The target was a bacterial response regulator.

Target sequence: MENEGQDVLTTGEAAQLCGVNFRTVLRWIDRGLLQAYKLPGRGDRRITRAALRSFMAAHGIPERDAPPPLPRRVLIADDEPAMARAIERVLRGAGFETAIAANGFEAGALLPTFQPGVLTLDLRMPGMDGLDVLRFLRQATLPKPFRTLVISADTEDRLAQALALGAHGVLRKPFDNAELVASVERMYLAES

Starting binder sequence: MTEEEKVLDQLARMRAAFDKRAEELRNSPDGTEEDLRYLKARQRQMRNFLLQKLAEARRRAAQ

Backbone model:
């Protein structure tokens, strides 16, 4: 049995599951209809998944779907054309739609309209290296979520910096086709 | 190249990349005004990021 009763939700997460505004969830809590608790010293409210499910069942509220799955589109940011096309060929064979950006500026220009589920990112690119791309992405407001996979031959220290800046995974060069596909597919797993 | 000169080059490269993408969208039957608005908003964000780097580079050069 999965330990769903130990999972804890914010009011925003609960509202999304119920398909309502978070203020509605606050109203349910305030009226004693939905069980919740506060963390000491903070105003944050927490709701167990079990309590929410019991409440939804008791009130006939169907659970809304989780956020939409990431699209199976990969934006490949690598300045080496042969490498970029090799990655593209492998990922298209695995069923992904792809686009190639030769640098961080082209990647930035493609993100808002290509809307990938995954950005693969080489750390060493001319002009704007991959760490700068990650720093930029932390400041940017993007309309749709995506995950970043760093693909690089760089040092362990720079790979660790990429993870600290929000990269969701790393794949060291050199890699084979199976490693590439597996690394990209891991970006799509619901429970990593 | 100095740090300042590198950032000025980055600004020029950013402008070229975003101009190219804007032209692609205008020439596409599937391009929308909303797509162009998102592109311009992203360009502004990246420009501001690079202008911060430029200001930092100029401060370091003045020390």
């Amino acid at each position: 049995m999965e330990n769903e009763g130990q999972d804890v939700l914010t009011t925003g997460e609960a509202a999304q599951l119920c398909g309502v505004n978070f203020r509605t969830v606050l109203r349910w809590i305030d009226r004693g209809l939905l069980q919740a608790y506060k963390l000491p010293g903070r105003g944050d409210r927490r709701i167990t998944r079990a309590a929410l499910r019991s409440f939804m069942a008791a009130h006939g509220i169907p659970e809304r779907d989780a956020p939409p799955p990431l699209p199976r589109r990969v934006l490949i940011a690598d300045d080496e054309p042969a490498m970029a096309r090799a990655i593209e060929r492998v990922l298209r064979g695995a069923g992904f739609e792809t686009a190639i950006a030769a640098n961080g500026f082209e990647a930035g220009a493609l993100l808002p309209t290509f809307q990938p589920g995954v950005l693969t990112l080489d750390l060493r690119m001319p002009g704007m290296d991959g760490l700068d791309v990650l720093r930029f992405l932390r400041q940017a407001t993007l309309p749709k979520p995506f995950r970043t996979l760093v693909i690089s031959a760089d040092t362990e220290d720079r790979l660790a910096q990429a993870l600290a800046l929000g990269a969701h995974g790393v794949l060291r060069k050199p890699f084979d086709n199976a490693e590439l596909v597996a690394s990209v597919e891991r970006m799509y797993l619901a429970e990593s | 190249m100095t740090e300042e000169e590198k950032v000025l080059d980055q600004l020029a490269r950013m402008r070229a990349a975003f101009d190219k993408r804007a032209e692609e969208l205008r020439n596409s039957p599937d391009g929308t005004e909303e797509d162009l608005r998102y592109l311009k908003a992203r360009q502004r964000q990246m420009r501001n990021f690079l202008l911060q780097k430029l200001a930092e580079a100029r401060r370091r050069a003045a020390q």

All structures and binding outcomes below were predicted by computation, and none was measured.

## Mutant 1: positions 35 and 49

With isoleucine in place of Asp35 and tryptophan in place of Phe49, predicted binding was weaker than for the parent sequence, here the starting binder. Ile35 rested against target Thr113, as the aspartate had. Trp49 kept target Met128 and Phe136 but exchanged Arg135 and Gln139 for Asp132. The larger ring may have fitted less well, although neither substitution was tested alone. Both were dropped.

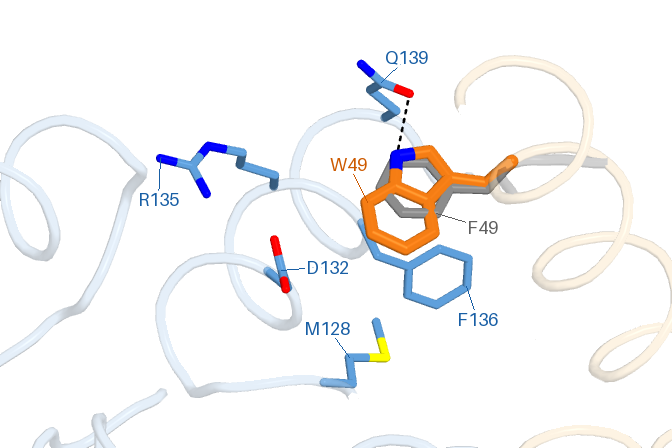
Tryptophan (orange) in place of Phe49 (gray), with target Met128, Asp132, Arg135, Phe136 and Gln139 (blue) and the old binder overlaid on the new pose. The close-ups each come from a single predicted structure, whose polar contacts are dashed; only those that persist from model to model count as bonds in the text.

## Mutant 2: position 14

Phenylalanine in place of Met14 made computed binding fall sharply. Both side chains reached from the binder's first helix to target Phe105, which binder Leu50 now also touched. The contacts did not explain the loss, though flexible methionine may fit against that ring more easily. Met14 stayed.

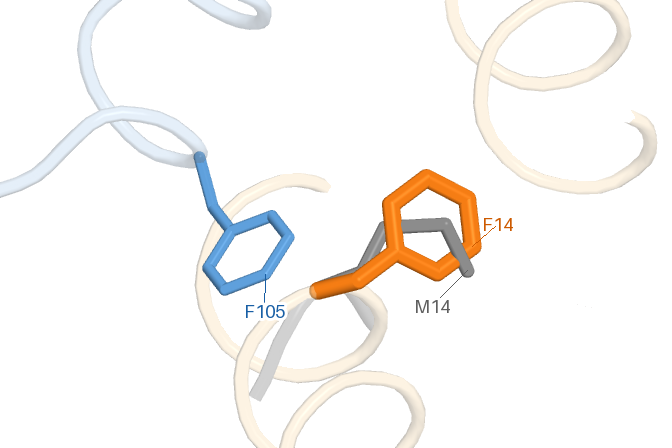
Phenylalanine in place of Met14 beside target Phe105, with the old binder overlaid on the new pose.

## Mutant 3: position 38

The mutant with glutamine in place of Tyr38 was predicted to bind more avidly than the parent sequence. The tyrosine, on the second helix, had only grazed target Pro112, and glutamine just brushed Pro112 and Pro143. Elsewhere, binder Gln52 gained a hydrogen bond to target Gln139, while binder Arg42 lost its contact with target Phe136 and its hydrogen bond to the Thr141 backbone. These mixed shifts offered no clear cause. Gln38 entered the parent sequence.

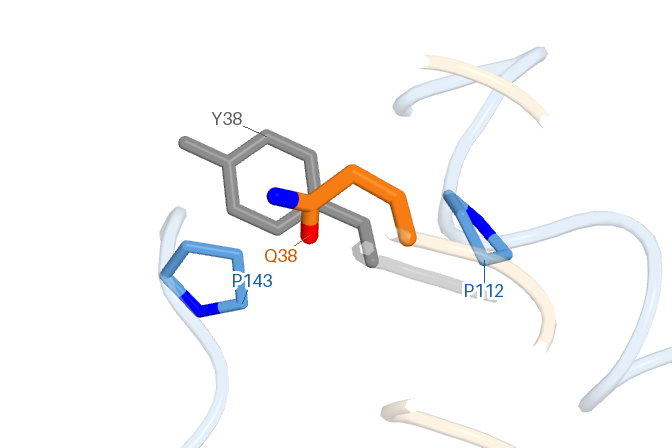
Glutamine in place of Tyr38, with target Pro112 and Pro143.

## Mutant 4: positions 13 and 18

With serine in place of Arg13 and arginine in place of Phe18, the modelled complex seemed far more loosely bound. Ser13 still met target Phe105. Phe18 had covered target Gly108 and Ala109, but Arg18 found no lasting partner. Such small residues leave a flat patch on a helix, which probably suited a ring better than a charged chain, though the serine may have contributed. Neither substitution was kept.

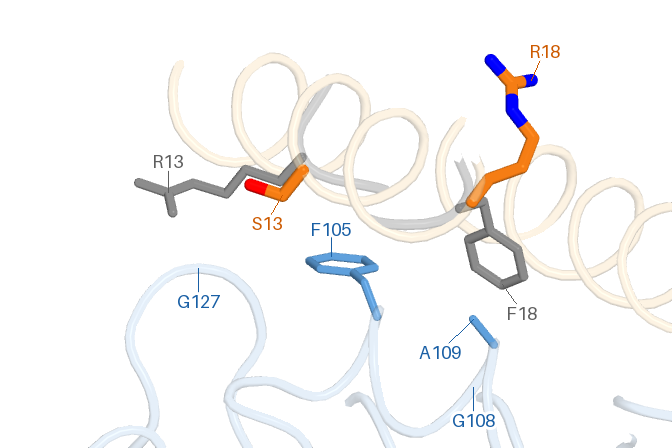
Serine in place of Arg13 and arginine in place of Phe18, with target Phe105, Gly108, Ala109 and Gly127.

## Mutant 5: positions 21 and 25

Asparagine in place of Arg21 and serine in place of Leu25 greatly destabilized the predicted complex. Arg21 had lain along target Ala109 and Leu110 and hydrogen-bonded to Thr113, which binder Leu25 also touched. The mutant could not be placed reliably, so its contacts were unknown. The shorter side chains plausibly fell short of this target helix. Both were discarded.

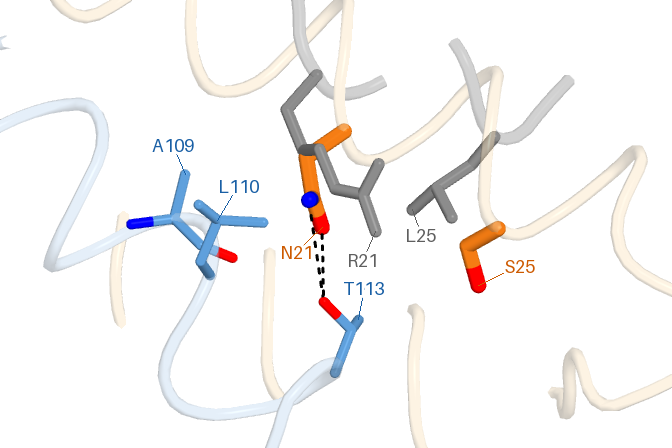
Asparagine in place of Arg21 and serine in place of Leu25, with target Ala109, Leu110 and Thr113.

## Mutant 6: positions 14 and 18

Given leucine in place of Met14 and valine in place of Phe18, the binder was expected to associate much less readily. Leu14 retained target Phe105, but Val18 lost Gly108 and Ala109, and binder Ala17 came away from target Glu106. Valine was probably too short to stand in for the ring, although a cost from leucine could not be excluded. The parent sequence was retained.

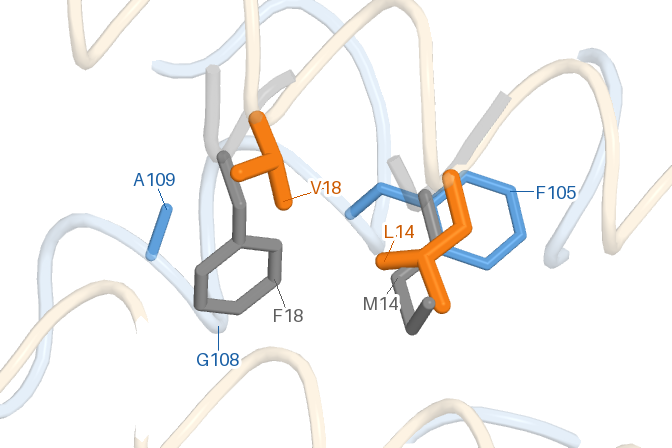
Leucine in place of Met14 and valine in place of Phe18, with target Phe105, Gly108 and Ala109.

## Mutant 7: positions 21 and 45

For phenylalanine in place of Arg21 and tyrosine in place of Gln45, computed binding strength was far below that of the parent sequence. No trustworthy binding arrangement emerged. Gln45 had touched target Phe136 and Ala140 and, in the current parent, hydrogen-bonded to the Thr141 backbone. Bulky rings may have disrupted both this bond and the one from binder Arg21 to target Thr113. The pair was set aside.

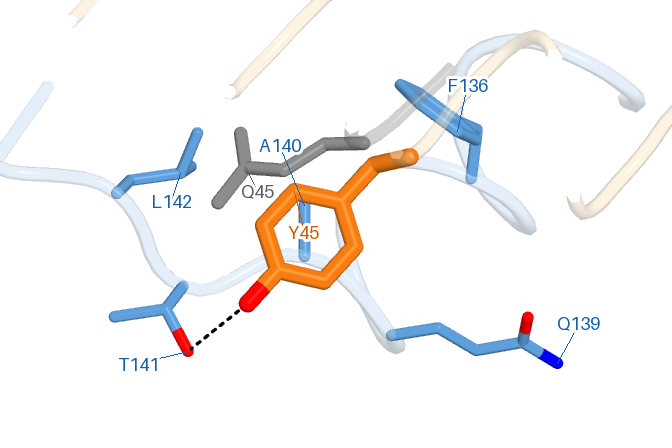
Tyrosine in place of Gln45, with target Phe136, Gln139, Ala140, Thr141 and Leu142.

## Mutant 8: position 13

With glutamine in place of Arg13, predicted binding stayed about flat. Glutamine leaned on target Phe105 as arginine had, suggesting that this contact did not need a positive charge. The parent sequence kept Arg13.

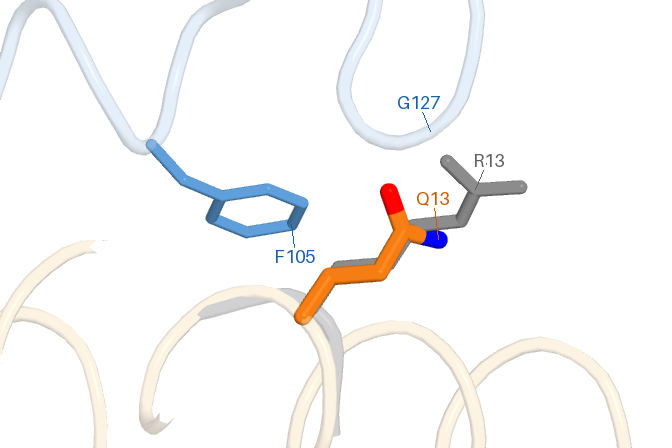
Glutamine in place of Arg13, with target Phe105 and Gly127.

## Mutant 9: position 38

The mutant with arginine in place of Gln38 was predicted to bind about as well as the parent sequence. Arg38 skimmed target Pro112 and Gln115 instead of Pro112 and Pro143, and binder Arg42 regained target Phe136. Position 38 appeared to sit at the rim, where either flexible polar side chain served. Gln38 remained.

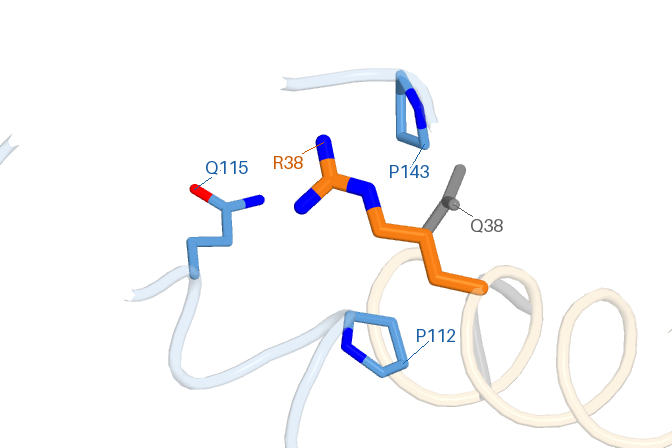
Arginine in place of Gln38, with target Pro112, Gln115 and Pro143.

## Mutant 10: positions 10 and 49

With valine in place of Gln10 and aspartate in place of Phe49, the computed complex seemed much looser. The binder had no dependable placement. Gln10 had touched target Phe105 and hydrogen-bonded to the Gly127 backbone, a bond that a valine side chain cannot make. Aspartate offered a charge where a ring had covered nonpolar target Met128 and Phe136. Either change could have been responsible, and neither was carried forward.

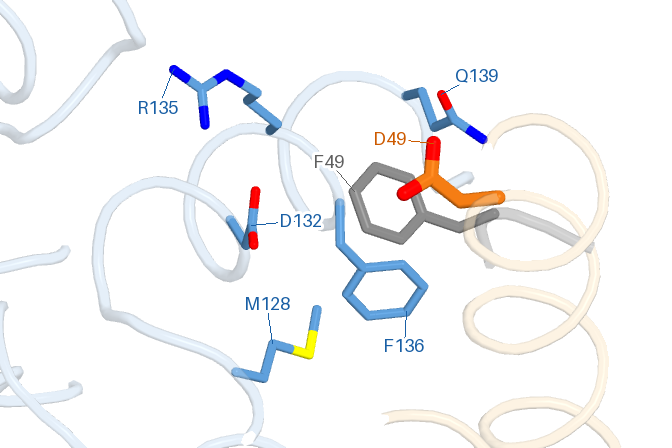
Aspartate in place of Phe49, overlaid on the earlier design's pose, with target Met128, Asp132, Arg135, Phe136 and Gln139.

## Mutant 11: positions 46 and 52

Isoleucine in place of Met46 and histidine in place of Gln52 strongly destabilized the modelled complex. Met46 had spanned target Phe105, Met128 and Phe136, whereas the shorter, branched isoleucine missed Met128. His52 lost the hydrogen bond to target Gln139. Both losses may have mattered, and a new contact between binder Leu50 and target Phe105 did not compensate. The parent sequence stood.

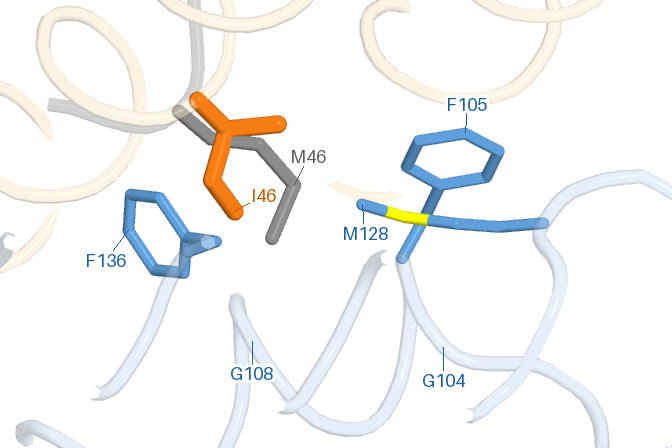
Isoleucine in place of Met46, with target Gly104, Phe105, Gly108, Met128 and Phe136.

## Mutant 12: positions 45 and 49

Carrying leucine in place of Gln45 and serine in place of Phe49, the binder was predicted to associate far less readily. Leu45 lost target Phe136 and the backbone hydrogen bond, only grazing Ala140 and Thr141. Ser49 kept target Phe136 and hydrogen-bonded to Gln139 but gave up Met128 and Arg135. Binder Met46 also lost target Met128. The new hydrogen bond apparently could not repay these losses, and both substitutions were dropped.

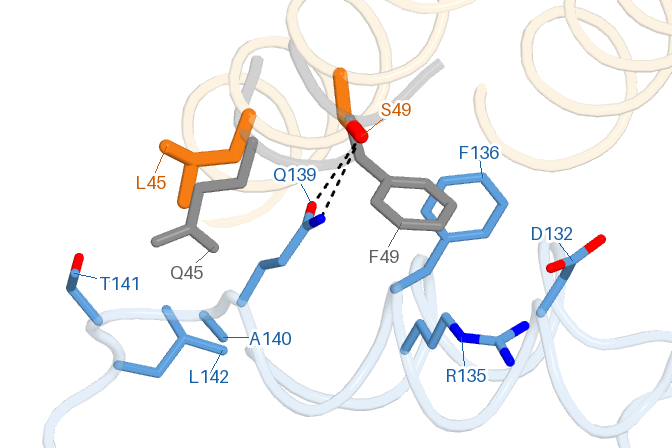
Leucine in place of Gln45 and serine in place of Phe49, with target Arg135, Phe136, Gln139, Ala140 and Thr141.

## Mutant 13: positions 39 and 42

For isoleucine in place of Leu39 and phenylalanine in place of Arg42, predicted binding strength was far higher than for the parent sequence. Arg42 had touched target Pro112 and Leu142; Phe42 kept these and added Gly108, Leu111 and Phe136. Position 39 shifted from target Ala109 to Thr113, which binder Leu25 no longer touched, and binder Gln52 lost its bond to target Gln139. A ring filling a largely nonpolar pocket was the likeliest explanation, but its effect was not separated from that of Ile39. Both joined the parent sequence.

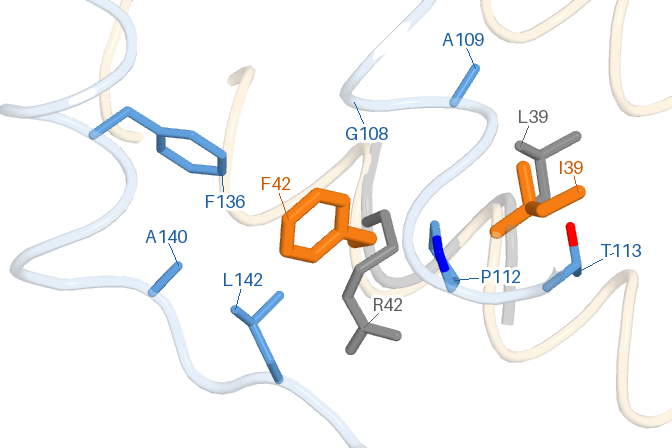
Isoleucine in place of Leu39 and phenylalanine in place of Arg42, with target Gly108, Ala109, Pro112, Thr113, Phe136 and Leu142.

## Mutant 14: positions 21 and 49

Lysine in place of Arg21 and isoleucine in place of Phe49 sent computed binding steeply down. Lys21 preserved the charge and the contacts with target Ala109 and Leu110, but not the hydrogen bond to Thr113. Ile49 touched target Phe136 and Gln139 while losing Met128 and Arg135. The salt bridge from binder Lys53 to target Asp132 also disappeared. Matching charge at one site and hydrophobicity at the other was apparently not enough, and neither substitution was adopted.

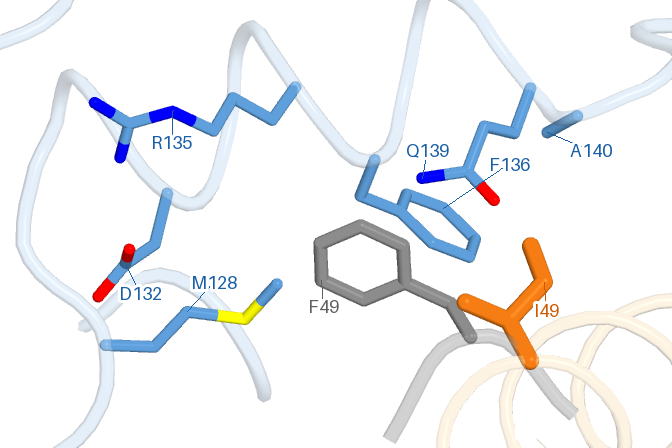
Isoleucine in place of Phe49, with target Met128, Asp132, Arg135, Phe136, Gln139 and Ala140.

## Mutant 15: positions 18 and 49

The mutant with isoleucine in place of both Phe18 and Phe49 was expected to bind much less avidly than the parent sequence. Ile18 held target Ala109 but not Gly108, and Ile49 again missed target Met128 and Arg135. Branched side chains probably covered these surfaces less fully than flat rings, though each position's share was unresolved. Both were discarded.

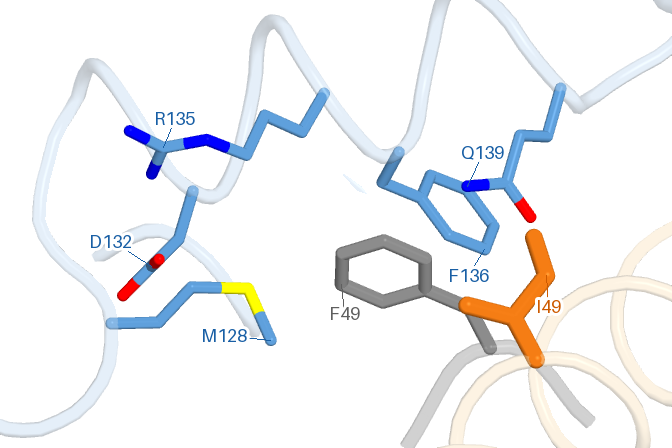
Isoleucine in place of Phe49, with target Met128, Asp132, Arg135, Phe136 and Gln139.

## Final design

The best design was mutant 13, carrying Gln38, Ile39 and Phe42. It was predicted to bind far better than the starting binder, with a confidently modelled interface.

Final sequence: MTEEEKVLDQLARMRAAFDKRAEELRNSPDGTEEDLRQIKAFQRQMRNFLLQKLAEARRRAAQ

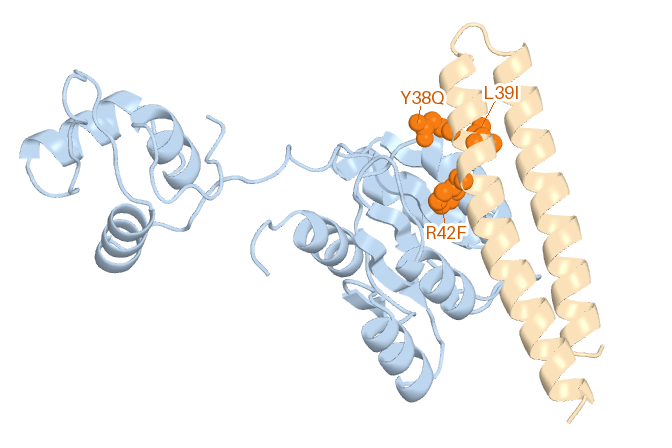
The final complex, with the target pale blue, the binder pale orange and the side chains that differ from the start as orange spheres.

## What the predictions favored

The predictions favored a nonpolar core of rings and methionines. Binder Phe18 covered target Gly108 and Ala109, binder Phe42 sat among target Leu111, Pro112, Phe136 and Leu142, and binder Phe49 lay against target Met128, Arg135 and Phe136. Flexible Met14 and Met46 of the binder met target Phe105, while Ile39, introduced with Phe42, touched target Thr113.

Around this core, the favored binder kept long polar side chains. Gln10 and Gln45 hydrogen-bonded to the target backbone at Gly127 and Thr141, Arg21 bonded to target Thr113, and Lys53 paired with target Asp132. Binder positions 13 and 38 accepted glutamine or arginine, with glutamine preferred to tyrosine at 38.

The predictions argued against phenylalanine at binder position 14. On the less certain evidence of paired substitutions, they also disfavored smaller or charged residues at 18 and 49, tryptophan at 49, isoleucine at 46, and replacing the hydrogen-bonding side chains at 10, 21 and 45.